# An antibody Fv against ribosome-binding factor A

A tyrosine projects from a helix of bacterial ribosome-binding factor A, flanked by a phenylalanine and several charged side chains. This is the site our antibody Fv faces.

Target: MPADYSRSRRVGELIQRELATLLTREVKDPRLSLISITAVDVTRDMGLAKVFYTVIDVNIDDDKFLEHKNQVQQGLKKASGFLRYELGQRIKLRVVPNLEFRYDESVIHGAQLTQLIDNAVADDKDRHSD

Starting design: VH: EVQLQQSGAELVKPGASVKLSCTASGFTEKSPYMHWVKQRPEQGLEWIGRINQGDGDKKYDPKFQGKATITADTSSNTAYLQLSSLTSEDTAVYYCARFSLGQYWGQGTTLTVSS VL: DIVLTQSQKFMSTSVGDRVSVTCKASQNDDNVIAWYQQKPGQSPKALIYSEGPHFSGVPDRFTGSGSGTDFTLTISNVQSEDLAEYFCQQLNNDQITFGGGTKLEIK

Here is the predicted structure of the unmutated complex.
Amino acid sequence: MPADYSRSRRVGELIQRELATLLTREVKDPRLSLISITAVDVTRDMGLAKVFYTVIDVNIDDDKFLEHKNQVQQGLKKASGFLRYELGQRIKLRVVPNLEFRYDESVIHGAQLTQLIDNAVADDKDRHSD
Amino acid sequence: EVQLQQSGAELVKPGASVKLSCTASGFTEKSPYMHWVKQRPEQGLEWIGRINQGDGDKKYDPKFQGKATITADTSSNTAYLQLSSLTSEDTAVYYCARFSLGQYWGQGTTLTVSS
Amino acid sequence: DIVLTQSQKFMSTSVGDRVSVTCKASQNDDNVIAWYQQKPGQSPKALIYSEGPHFSGVPDRFTGSGSGTDFTLTISNVQSEDLAEYFCQQLNNDQITFGGGTKLEIK
């Protein structure tokens, strides 16, 4: 395995851990609430970190979910320089990658999840009620 | 409630040295850097340097090379600023500060260099 | 090395006004700018990152904007307690730079 490939994976794991702590415990910006970091992919030249995230808010209303998702996306874009600076305070890197936030489209959002749970509860109830 | 508590005011003679202290208390995030800043009336804020308290790495503004020495004692959560060969230009308020999220400044230490 | 210039050393305004404090960086180096308030006899207090989060207890009437080399702190609906000096700072662990400050007086 090339050393650069292994290093970029280790850096991605460090960024994911520290960024999750920043966003969940330390940042007090309403635009950045209820975010979960799902993955961080660092390019081999260490210039860019692709940060995949999802919004934890399980609002059943699709319009309110989309509005919150858009607010988070805008907030992360505006905060990327600040977050990169804070990572540099916590991780000892010669060069801290630029951050590019991407919504993780593979994660089922609240309305879909609620419907799946409701269907499962209904099926289970039918089996046990006889 | 992170607090940076600095040592008291100093009155010293030209040519002497002085050592100022800054003690961190409270629940502090793992930010290893402590910075020192000089403020004179009408001169604004001047960054002196900083120390990484985790590995002892130091950086100084070139203006303060040879004038300032920054050290730290991690067992007491205290950073120090030593100023040598004091002149009237060193009369100022000196702040310790952390420039991470939640940014904190000490209360300042007034140093007066007078004959 | 980056120099931060606050071209207005003094500004005078009235309660209820909207005022803008400017800060210009000498080069575009993906600058991250923080704004500080220093009231007479007190140490500096952090307000806001440019376009980033407010610090705890900072009123919504303080907003930061700008990118590249030009940055602005805007105070809407100025209050008497906003009498202070305002500084910009570039965040960098290897070299910290401050603007010269802007003193805001309230008539």

All structures here, and every gain, loss or tie in binding, are computed estimates rather than measurements. Numbering is sequential along each chain, and binder residues carry VH or VL.

Initially, VL L91 packs on that tyrosine, target Y85, while VH L101, VL V32, VL Y49 and VL P53 surround target F82. Each step makes swaps in the running best and is compared with it.

## CDR-H3 and its neighbours

Step 1. Does VH S100G/L101S with VL E51A strengthen or weaken the complex?

Result: it is predicted to weaken it greatly. VH S100 only grazed the target, but VH L101 packed on target E26, V27 and F82, and VL E51 on target K78. Trimming them may remove too much contact, though no reliable pose emerges to show it.

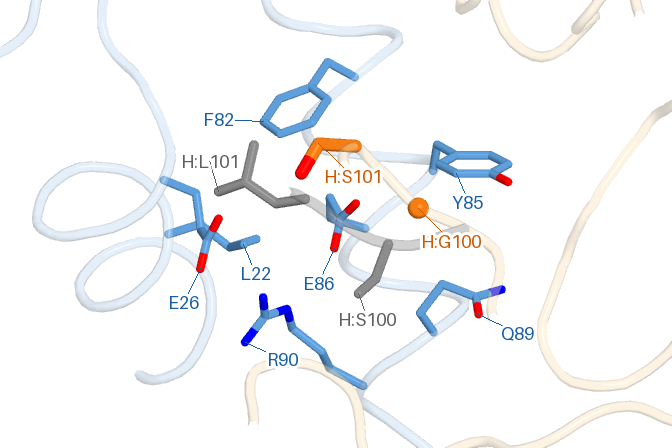
VH L101S/S100G near target F82 and E86, with old side chains gray, new ones orange and target residues blue. The close-ups each come from a single predicted structure, whose polar contacts are dashed; the text goes by what most predictions agree on, which may be fewer bonds.

Step 2. Does the VH D55E/L101H variant hold onto the target as well as before?

Result: no, its predicted hold is far poorer. Glutamate lengthens the CDR-H2 side chain that formed a salt bridge with target K92, and histidine puts a polar ring against target V27 and F82. With the pose uncertain, either could be responsible.

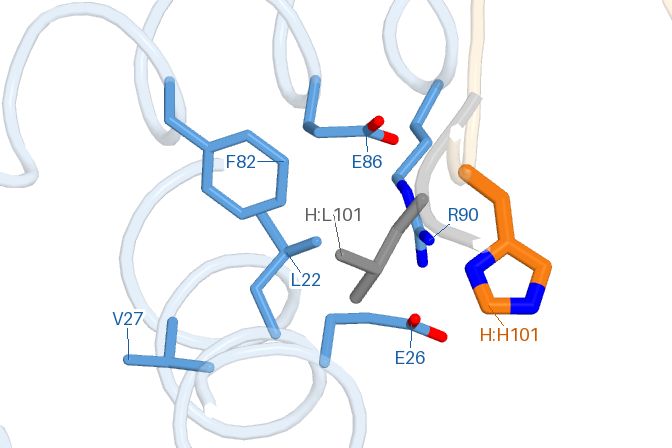
VH L101H beside target E26, V27 and F82.

Step 3. After VH E29P/F99L with VL Y49R, does the binder attach better?

Result: no, it is expected to attach much less well, and cannot be placed confidently. Removing VH E29 should ease repulsion from target E26. However, VH F99, whose backbone bonded to target Y85, changes too, and framework residue VL Y49 loses the ring that lay on target F82.

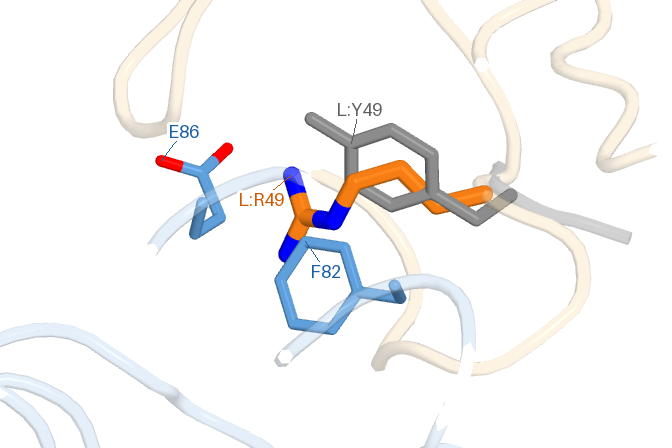
VL Y49R, laid onto the earlier pose, with target F82 and E86.

Step 4. How does VH F99L with VL Y49F/E51R look for binding?

Result: very poor, with a steep predicted decline. Phenylalanine keeps the ring of VL Y49 but not the hydroxyl that could hydrogen-bond to target E86. VL R51 brings positive charge toward target K78 and R31. Both are plausible costs, but no dependable pose separates them from VH F99L.

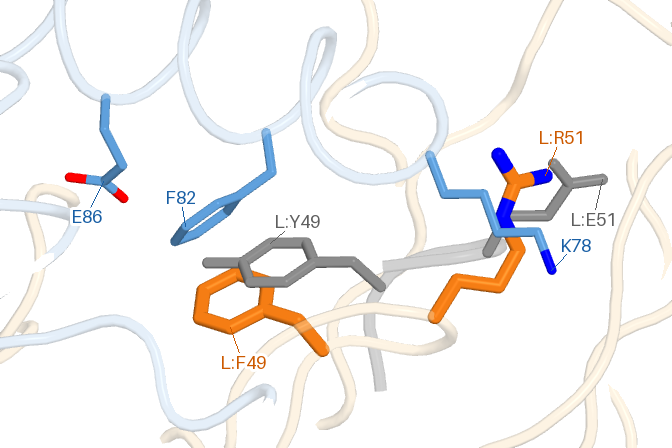
VL Y49F/E51R with target K78, F82 and E86.

## The VH loops along the helix

Step 5. Is binding lost with VH Y33L?

Result: yes, predicted binding declines. This CDR-H1 tyrosine packed on target Q89, and with leucine the pose becomes uncertain. The swap stands alone, so the broad ring or its hydroxyl probably matters.

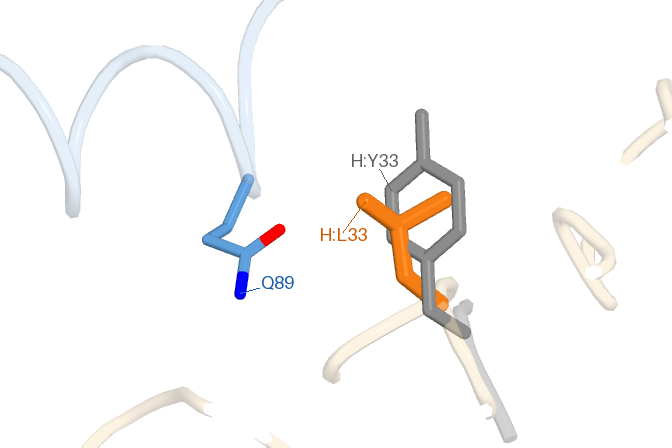
VH Y33L next to target Q89.

Step 6. Is binding gained or reduced with VH Y33V/L101V and VL G52D?

Result: sharply reduced in the prediction, with no trustworthy pose. The shorter valines may fail to reach target Q89 and F82, while the CDR-L2 aspartate adds negative charge near target D29.

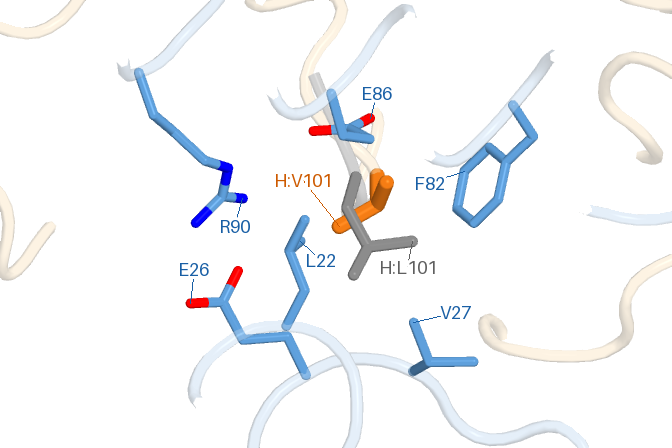
VH L101V, laid onto the earlier pose, near target V27 and F82.

Step 7. Does VH S100G alone strengthen or weaken the complex?

Result: it is predicted to strengthen it, and becomes the running best. Serine brushed target E86 and Q89; glycine brushes target Y85 and E86, and the backbone bond from VH F99 to target Y85 disappears. These contacts do not explain the gain, though glycine may let CDR-H3 settle more comfortably.

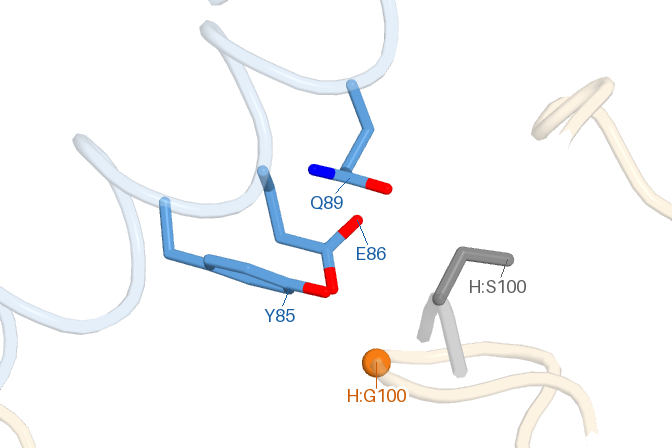
VH S100G with target Y85, E86 and Q89.

Step 8. Does the VH L101S variant hold on as well as before?

Result: no, it is modelled to hold far less well, and its placement is unclear. Leucine covered target E26, V27, F82 and E86. In this version of the binder, small polar serine apparently cannot replace that packing.

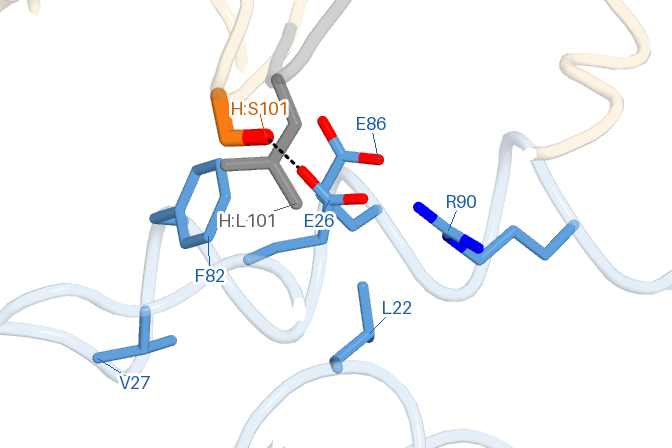
VH L101S facing target E26, V27, F82 and E86.

## CDR-H1 and CDR-L1

Step 9. After VH S31R, does the binder attach better?

Result: no, predicted attachment is about as before, and the swap is not kept. Serine hardly reached target Q89. Arginine forms salt bridges with target E26 and E86 but also approaches positive target R90, so attraction and repulsion may cancel.

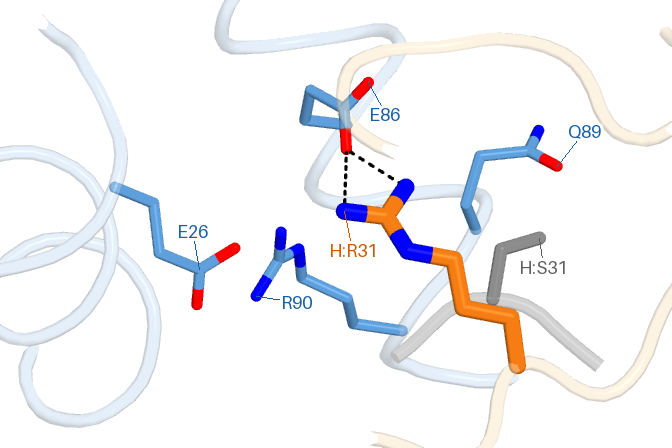
VH S31R among target E26, E86 and R90.

Step 10. How does VH P32R with VL N31D look for binding?

Result: promising; predicted binding improves, and both swaps enter the running best. VH P32 skimmed target Q89, whereas arginine hydrogen-bonds to the backbone of target R90. VL N31 had no steady partner, whereas aspartate pairs with positive target R84. VH Y33 gains contact with target Y85 and G88, although VH D55 loses its salt bridge to target K92. Neither swap can be credited separately.

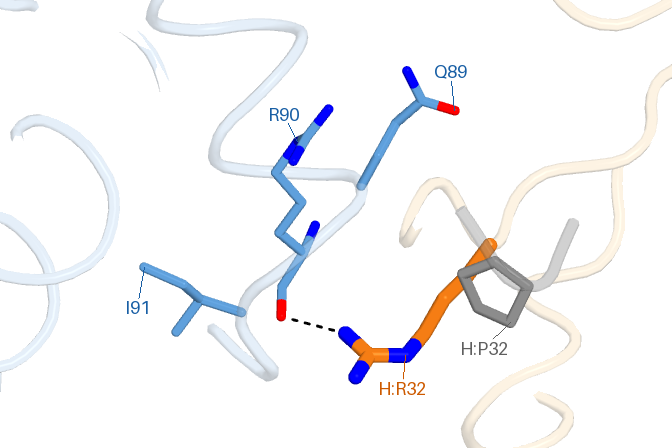
VH P32R beside target Q89 and R90.

## CDR-H2 and CDR-H3

Step 11. Is binding lost with VH D55N/F99M/L101S?

Result: no, a gain is predicted, and all three swaps join the running best. VH N55 packs on target K92 as the aspartate did. VH M99 touches target Y85 more lightly than phenylalanine. VH S101 gives up packing on target E26 and V27, but keeps target F82 and the backbone bond to target E86, adding a side-chain hydrogen bond to that glutamate.

The same serine was costly in step 8, so its value seems to depend on the surrounding swaps.

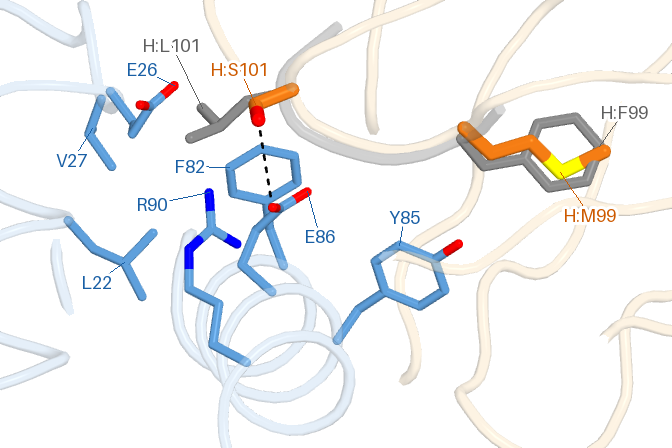
VH L101S/F99M with target F82, Y85 and E86.

Step 12. Is binding gained or reduced with VH N55D?

Result: heavily reduced, by the computed estimate. Asparagine packed on target K92, and restoring aspartate leaves no convincing pose. An acid would seem to suit lysine, and earlier designs carried one here. The contacts do not explain why the neutral amide is now preferred.

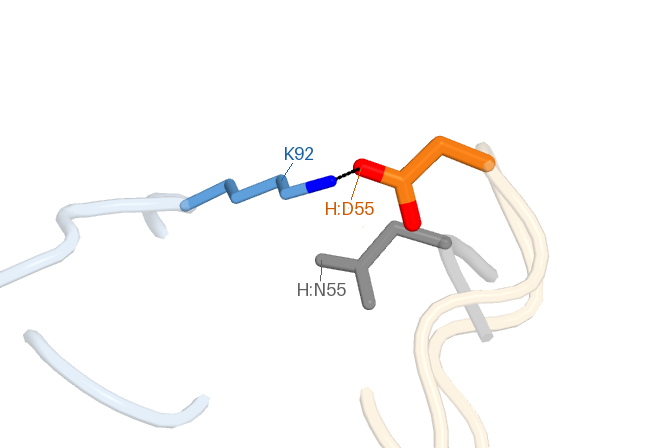
VH N55D beside target K92.

## The VL loops and nearby VH positions

Step 13. Does VL N92D/N93L strengthen or weaken the complex?

Result: it is predicted to weaken it. In CDR-L3, VL position 92 stays at the fringe of target R84 and Y85 despite its new charge. VL L93 packs on target R84, Y85 and V96 but cannot make asparagine's hydrogen bond to the target Y85 backbone. VH N55 also leaves target K92.

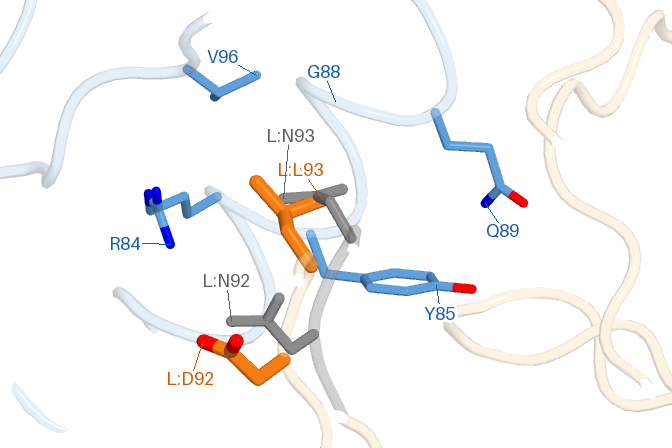
VL N92D/N93L near target R84, Y85 and V96.

Step 14. Does the variant with VH Y33L and VL G52D/P53L hold on as well as before?

Result: no, its expected hold is much weaker, and no pose is credible. VH Y33 packed on target Y85 and Q89 and hydrogen-bonded to the target G88 backbone, so leucine probably costs contact, as in step 5. VL G52 had no stable contact, but VL P53 rested on target K28 and D29, and changing this loop may add to the loss.

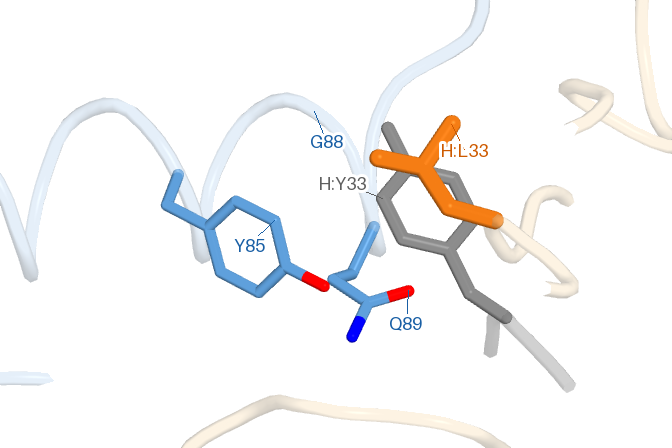
VH Y33L with target Y85, G88 and Q89.

Step 15. After VL N93L alone, does the binder attach better?

Result: no, it is predicted to attach less well. Leucine packs on target R84 and V96, surrendering both the packing and the hydrogen bond at target Y85, and VH N55 again stops packing on target K92. Together with step 13, this suggests that hydrophobic contact cannot replace the amide's bond.

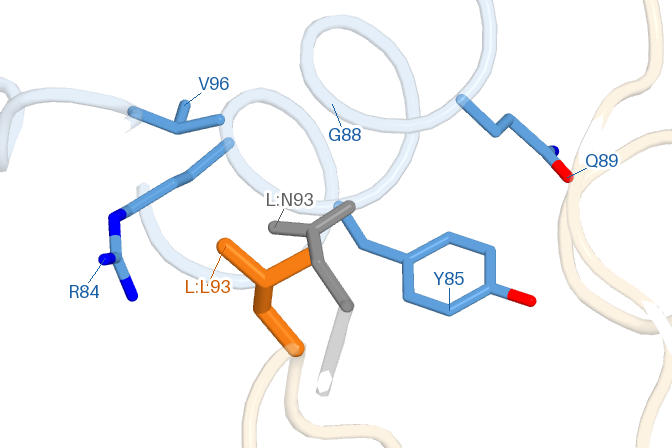
VL N93L near target R84, Y85 and V96.

Step 16. How does VH S101A with VL Y49I look for binding?

Result: very poor; modelled binding deteriorates markedly. Alanine keeps the backbone bond to target E86 but loses the hydroxyl's bond. Isoleucine still packs on target F82 and also reaches target Y85. The pose shifts: VH D57 gains a salt bridge to target K92, while VH Y33 loses its hold on target Y85 and G88. Either swap could drive this rearrangement.

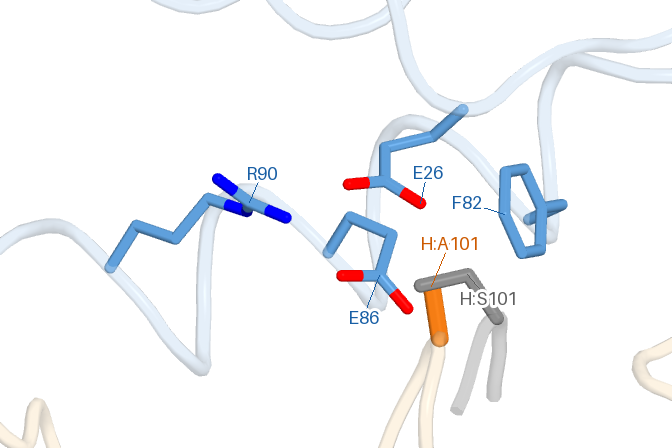
VH S101A with target E26, F82 and E86.

## The whole interface

The best design comes from step 11 and carries VH P32R/D55N/F99M/S100G/L101S and VL N31D. It is predicted to bind far better than the start, with moderate confidence in its interface.

Final design: VH: EVQLQQSGAELVKPGASVKLSCTASGFTEKSRYMHWVKQRPEQGLEWIGRINQGNGDKKYDPKFQGKATITADTSSNTAYLQLSSLTSEDTAVYYCARMGSGQYWGQGTTLTVSS VL: DIVLTQSQKFMSTSVGDRVSVTCKASQNDDDVIAWYQQKPGQSPKALIYSEGPHFSGVPDRFTGSGSGTDFTLTISNVQSEDLAEYFCQQLNNDQITFGGGTKLEIK

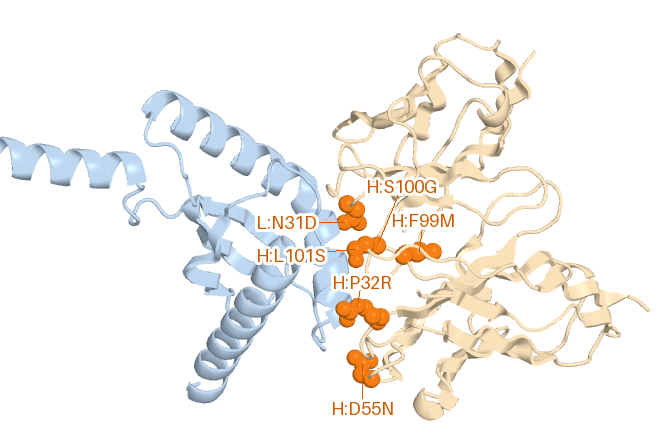
The final complex, with the target pale blue, the binder pale orange and side chains changed from the start as orange spheres.

## What this target wants

The predictions favor nonpolar packing on target F82 and Y85, ringed by hydrogen bonds. VL V32 and VL Y49 cover the phenylalanine, while VL L91 and VH Y33 cover the tyrosine. The clearest preferences, each backed by a single swap, are tyrosine at VH 33, glycine at VH 100, and asparagine at VL 93 and, in the final context, VH 55.

At VH 101, leucine suits the early designs, while serine bonded to target E86 suits the later one. VH R32, against target Q89 and R90, is favored together with VL D31, although the latter's salt bridge is not evident in the final model. VL Y49 and VL E51, which pairs with target K78, look worth keeping, though they were only changed in groups.

The predictions discourage leucine in place of VH Y33 or VL N93, and shrinking VH L101 to serine on its own. They also caution against choosing a charge just because its opposite lies nearby: VH S31R adds salt bridges without a predicted benefit, and VH N55D fares much worse despite target K92.